# Tuning a minibinder against Lactococcus lactis acetylglutamate kinase

The surface this 65-residue binder covered on Lactococcus lactis acetylglutamate kinase had two main parts: a strand with backbone available for pairing, and a neighbouring helix bearing leucines and a phenylalanine. The starting binder laid its first strand along the target strand and its helix against the target helix.

Target: MSAEQFILLSDVRGLYGNFPDEESFIDEINLTNLEKLVKEKKITDGMIPKIEAIKYAMFEGLGQAVLLDGRVPHALLLELFTDKGQGTMINH

Starting binder: MRRRRRRLRLSREFVEAVLEFEDRLRRRGLKSESPVRLALSPDGISMYLLAEGDDYEISVSVRLQ

This is the structural model for those sequences.
Amino acid sequence: MSAEQFILLSDVRGLYGNFPDEESFIDEINLTNLEKLVKEKKITDGMIPKIEAIKYAMFEGLGQAVLLDGRVPHALLLELFTDKGQGTMINH
Amino acid sequence: MRRRRRRLRLSREFVEAVLEFEDRLRRRGLKSESPVRLALSPDGISMYLLAEGDDYEISVSVRLQ
């Protein structure tokens, strides 16, 4: 197995540029821009520990992480078998 | 939406493995706030899913052929 992904199931859809505006939902973001959102206080306090866990895992060698809404029935199945995905993908 | 996402080859075996994994998570009450590690072969014929904590481990693996 040559590719690894860290998927974090949560109780929200993912990340937003301007929550709760659904048009600001972020499908994909790199670590640099994620840090920018954190510094701009666009990330809720409850999400910060999740983001820190993702950053730590990616610093240790994982190439990609996904924030995925665990409230969605079969969220993991949908993420794996659709091109669009259901949450926010975080890349280097 | 134009970003690329990884996907598995469509097969009954992969779908059933993911469903079993999700069911095991649900039975342990881990449906939200659960970290999952996913490893896929580059050709999409092998999959490994793992969720683990201090007192549990849930994993499934599938390889076609």

All structures and binding outcomes here were computed, and none was measured. Each design added mutations to the template, meaning the best binder up to that point.

## Leu38Thr and Ser46Ala

The predicted effect was strongly negative. Binder Leu38, in the first strand, had paired with the backbone of target Gln5 and nestled against Gln5, Ile7 and Leu80. Binder Ser46, in the second strand, had touched target Met1. The mutant had no reliable pose. Threonine may have been too small and polar for that site, although neither mutation was tried alone.

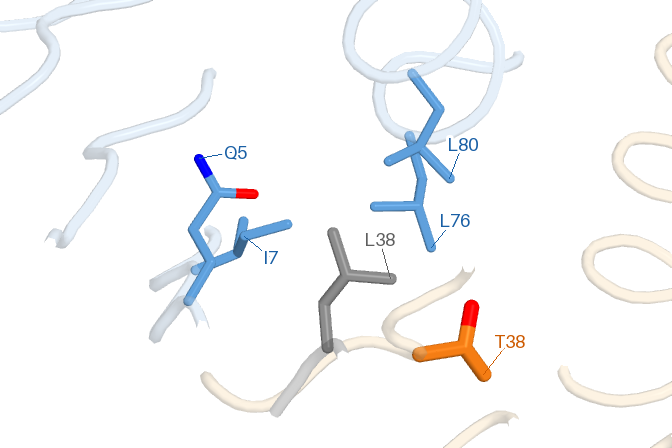
Leu38Thr overlaid on the template pose, with the old side chain gray, the new one orange, and target Gln5, Ile7, Leu76 and Leu80 blue. These views use one predicted model apiece and draw its polar contacts as dashes; a bond that most other predictions lack is treated as absent in the text.

## Leu8Asn and Lys31Leu

These loop mutations were expected to hurt badly. Binder Leu8 had covered target Leu80 and Phe81, whereas binder Lys31 had only grazed the target. No dependable complex emerged, plausibly because a polar amide makes a poor partner for those hydrophobic side chains.

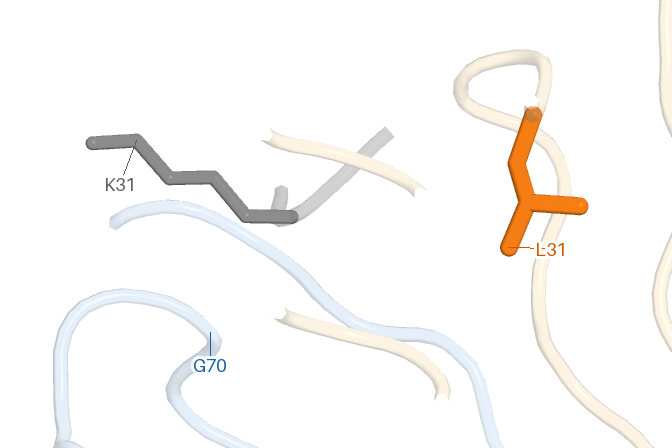
Lys31Leu overlaid on the template pose near target Gly70.

## Met1Leu and Val18Tyr

This pair had a large negative predicted effect. Binder Met1 had been peripheral, but Val18, in the binder helix, had sat against target Leu76, Leu77 and Leu80. The mutant's placement was uncertain. Tyrosine may have been too bulky to fit between the helices.

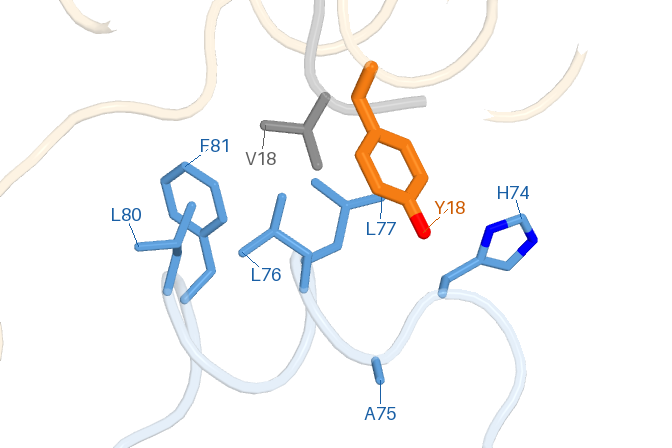
Val18Tyr with target Leu76, Leu77, Leu80 and Phe81.

## Arg5Ile and Leu49Ile

The design was expected to hurt binding. Binder Arg5, in the N-terminal loop, had leaned on target Asp83, while binder Leu49, in the second strand, had no persistent contact. Losing a positive charge beside an aspartate could have mattered, but there was no trustworthy new pose to check.

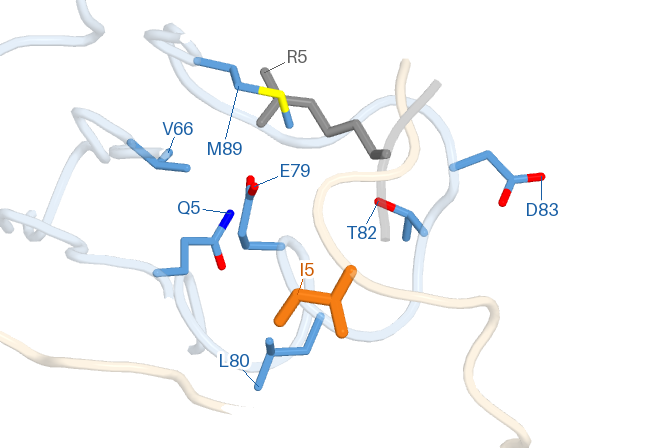
Arg5Ile overlaid on the template pose near target Glu79, Thr82 and Asp83.

## Val36Ile and Leu38Phe

The predicted effect was strongly positive, and this design became the template. Both binder strand positions kept their backbone hydrogen bonds, to target Ile7 and Gln5 respectively. Binder Ile36 added packing against target Ile7 and Leu9, while binder Phe38 stayed against target Gln5 and Leu80 but gave up Ile7.

Elsewhere, binder Arg37 and Leu49 picked up target Phe6 and Leu80 respectively, and the binder helix lost some contact with target His74, Ala75 and Leu77. Larger hydrophobic side chains probably filled the space beside the paired strands better, though the credit belongs to the pair.

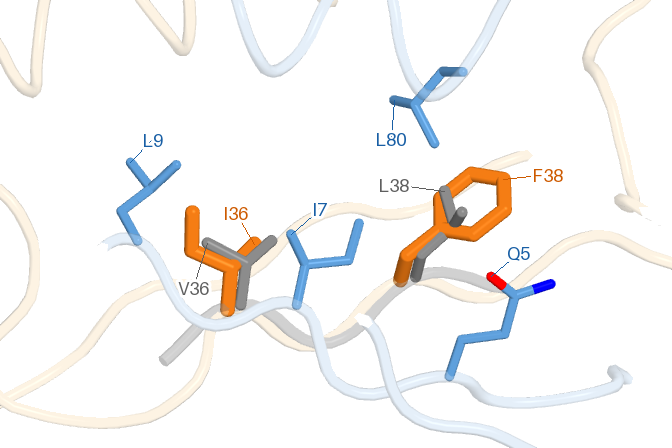
Val36Ile and Leu38Phe with target Gln5, Ile7, Leu9 and Leu80.

## Arg7Ala and Phe21Arg

Together these were expected to hurt greatly. Binder Arg7 had rested on target Phe81 and formed a salt bridge with Asp83, and Phe21, in the binder helix, had covered target Leu76. No convincing pose remained. Removing the salt bridge, placing a charge against a leucine, or both could account for that.

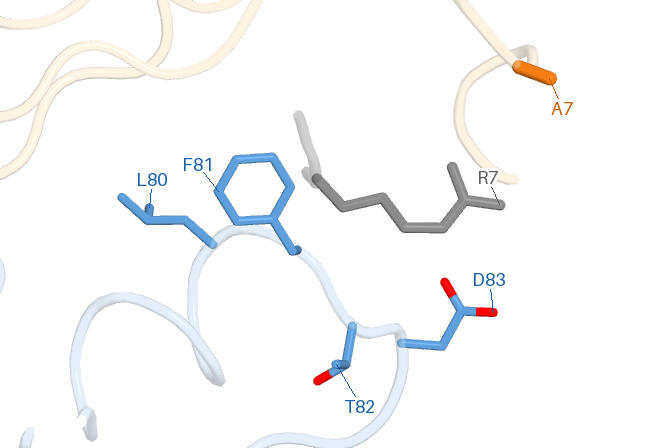
Arg7Ala overlaid on the template pose near target Phe81, Thr82 and Asp83.

## Arg6Phe and Ser41Leu

A strongly negative effect was predicted. In the binder's loops, Arg6 had lain against target Gln5, and Ser41 had just brushed target Ser2. The mutant could not be placed reliably, which such modest contacts did not explain.

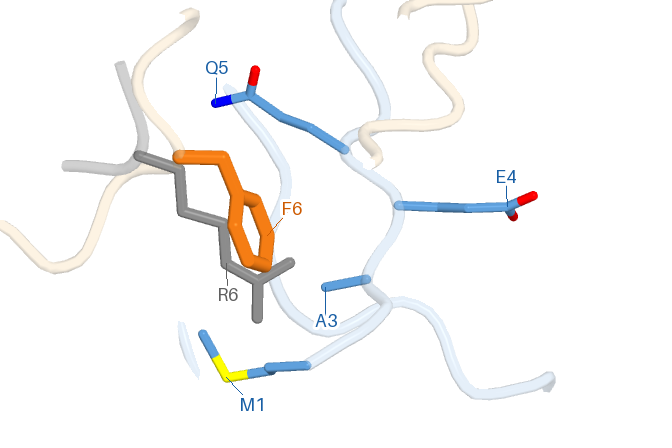
Arg6Phe with target Met1, Ala3, Glu4 and Gln5.

## Arg6Val and Phe14Tyr

The predicted effect was about neutral, so the template stayed. Binder Val6 touched target Ala3 instead of Gln5, and binder Leu49 lost contact with target Leu76. In the binder helix, Tyr14 met target Phe81 as phenylalanine had, suggesting that either aromatic ring could serve.

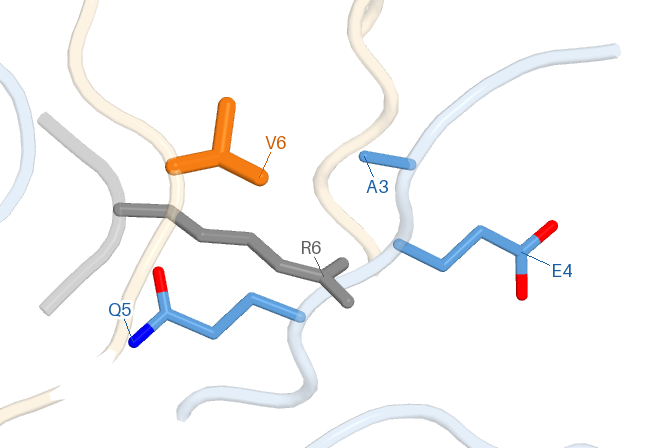
Arg6Val with target Ala3, Glu4 and Gln5.

## Pro35Ala and Phe38Gln

These strand mutations were expected to hurt severely. Binder Pro35 had contacted target Phe6 and Leu8, and binder Phe38 had contacted target Gln5 and Leu80. The mutant had no well-defined binding mode. Glutamine can still make backbone hydrogen bonds, so lost hydrophobic packing seemed the likelier cause.

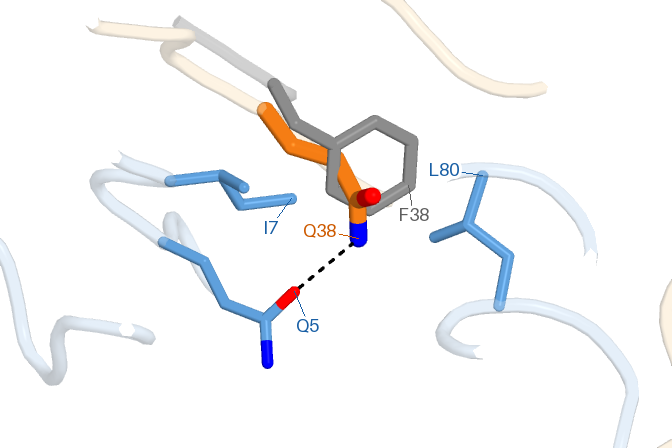
Phe38Gln with target Gln5, Ile7 and Leu80.

## Met1Glu and Ser41Gly

Here the predicted effect was large and negative. Binder Met1 had only skimmed target Asp27, as binder Ser41 had target Ser2, and the new pose was unreliable. Charge repulsion or a floppier loop was conceivable, but the contacts gave no firm explanation.

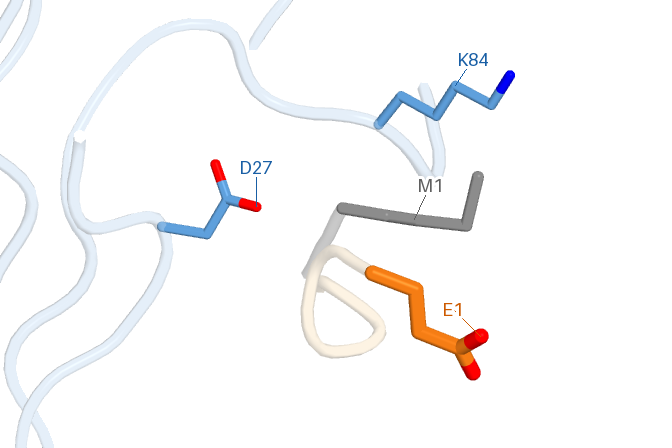
Met1Glu overlaid on the template pose near target Asp27 and Lys84.

## Arg5Asn and Arg6Lys

This design was expected to make little difference and was not carried forward. The binder arginines had touched target Asp83 and Gln5 respectively, and neither replacement held a lasting contact. Those interactions therefore looked dispensable in this template.

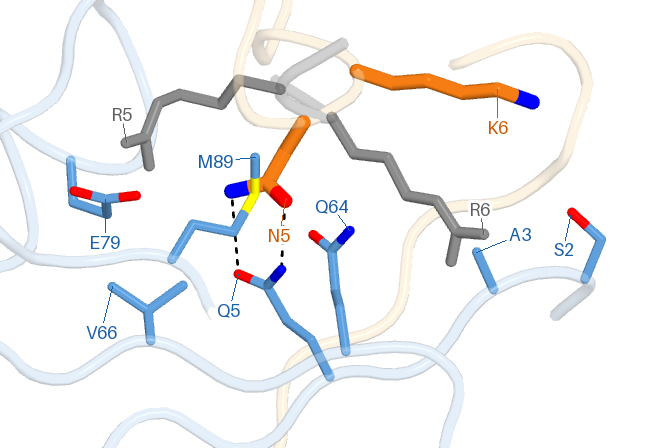
Arg5Asn and Arg6Lys with target Ala3, Gln5, Glu79 and Met89.

## Ile36Thr and Phe38Asn

The pair was expected to hurt a great deal. The original binder side chains had together covered target Gln5, Ile7, Leu9 and Leu80, and their smaller, polar replacements yielded no credible pose. As with threonine and glutamine at binder position 38, the result suggested that strand pairing needed hydrophobic support.

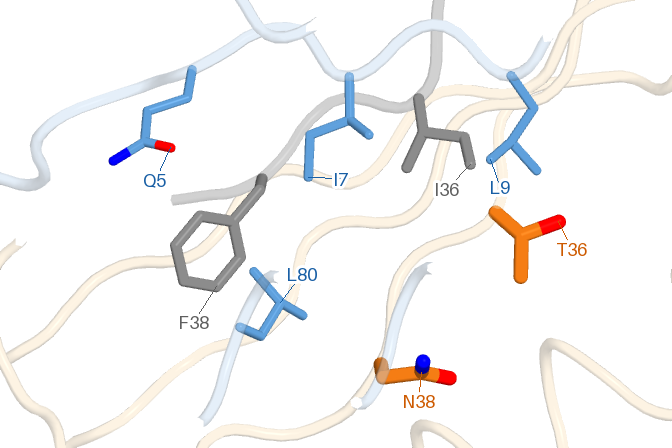
Ile36Thr and Phe38Asn overlaid on the template pose near target Gln5, Ile7, Leu9 and Leu80.

## Glu22Leu and Ile36Met

The predicted effect was sharply negative. Glu22, in the binder helix, had hydrogen-bonded to target His74 and the backbone of Leu76 and Leu77. A carboxylate suits the free amides at the start of a helix, and a leucine side chain cannot replace those bonds. Flexible methionine may also have fitted target Ile7 and Leu9 less well than isoleucine. The new pose was too uncertain to interpret.

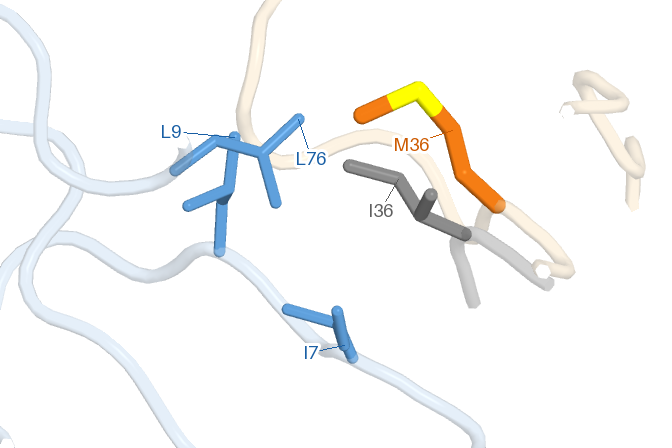
Ile36Met overlaid on the template pose near target Ile7, Leu9 and Leu76.

## Phe14Leu and Lys31Arg

These mutations were expected to hurt markedly. Binder Leu14 still reached target Phe81, binder Arg31 remained marginal, and binder Ala39 and Tyr48 gained contact with target Met1. The contacts did not explain so large a drop. A need for an aromatic ring at binder position 14 would fit the tyrosine result, but remained a guess.

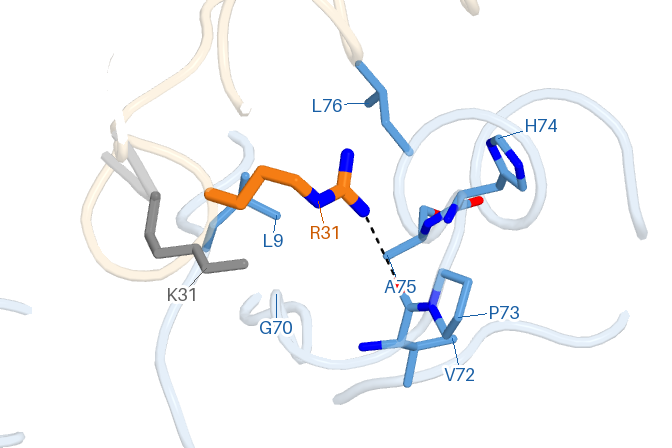
Lys31Arg with target Leu9, Gly70 and His74.

## Arg9Phe and Pro35Gly

Essentially no change was predicted, and the template was kept. Binder loop position 9 only grazed target Phe81 either way. Binder Gly35 made lighter contact with target Phe6 and Leu8, and binder Arg7 lost its salt bridge to target Asp83. Neither the proline nor that bridge seemed essential, which shifted suspicion toward Phe38Gln and Phe21Arg in the earlier pairs.

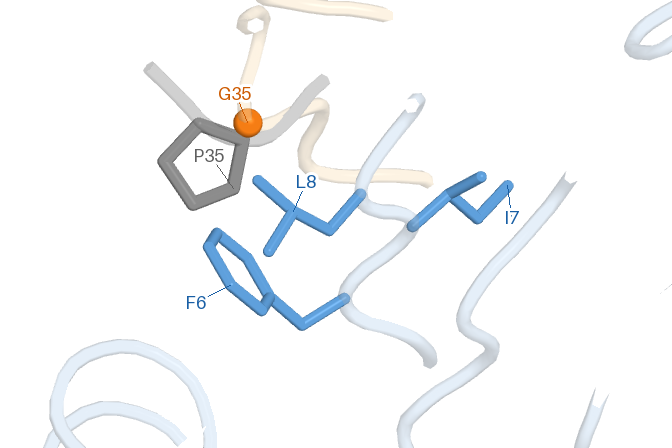
Pro35Gly with target Phe6, Ile7 and Leu8.

## Leu8Met and Leu19Asn

The predicted effect was negative. Binder Met8 still covered target Leu80 and Phe81 but lacked leucine's backbone hydrogen bond to Leu80. Binder helix position 19 stayed in faint contact with target His74 and Leu77, while binder Glu22 switched its hydrogen bond from the His74 side chain to its backbone. Either altered bond could have contributed.

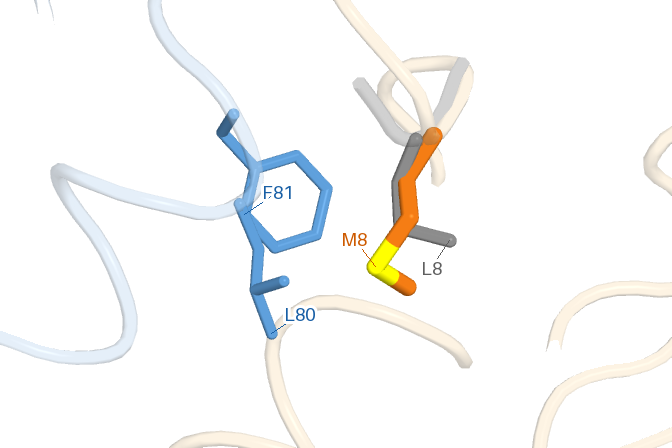
Leu8Met with target Leu80 and Phe81.

## Glu33Arg and Ser34Ala

This pair was expected to help, and the design became the template. Neither binder loop residue had held a stable contact in the previous template. Both now made backbone hydrogen bonds with target Leu9, restoring pairing seen in the starting binder. Binder Ser32, Ile36 and Ala39 gained contacts with target Asp11, Leu76 and Met1 respectively, while binder Arg37 left target Phe6 and binder Leu49 left target Leu76.

Binder Glu33 had originally sat near target Asp11, so removing a like charge may have let the loop settle. Alanine's share could not be separated.

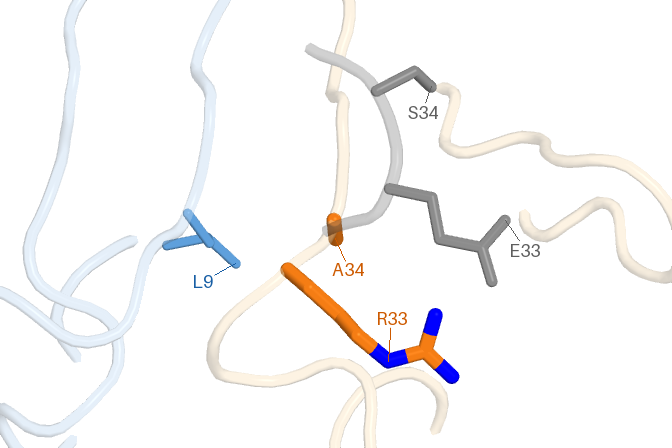
Glu33Arg and Ser34Ala near target Leu9, with the old binder overlaid on the new pose.

## What this target wants from a binder

The best design combined Glu33Arg, Ser34Ala, Val36Ile and Leu38Phe, with a strongly positive predicted effect relative to the start.

Final binder: MRRRRRRLRLSREFVEAVLEFEDRLRRRGLKSRAPIRFALSPDGISMYLLAEGDDYEISVSVRLQ

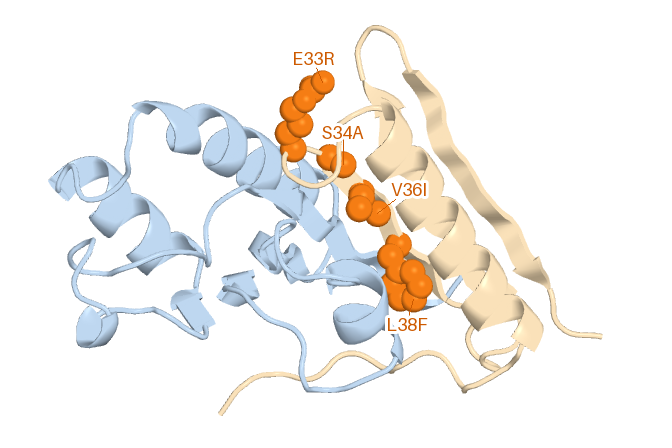
The final complex, with the target pale blue, the binder pale orange, and side chains that differ from the start as orange spheres.

The predictions favored a binder that paired its backbone with target Gln5, Ile7 and Leu9, supported by substantial hydrophobic side chains: isoleucine at binder position 36 and phenylalanine at 38. Just before that strand, they preferred Arg33 with Ala34 over the original acidic loop.

Against target Leu76, Leu77, Leu80 and Phe81, the favored binders kept Leu8, an aromatic ring at 14, compact Val18 and hydrophobic Phe21, with Glu22 hydrogen-bonding to the start of the target helix. Binder positions 5, 6, 9 and 35 tolerated some substitutions.

The predictions disfavored designs with polar side chains at binder positions 8, 36 or 38, bulk at 18, a positive charge at 21 or leucine at 22. Both designs that replaced binder Ser41 also fared poorly, for unclear reasons. Because mutations always came in pairs, each single-position preference remains an inference.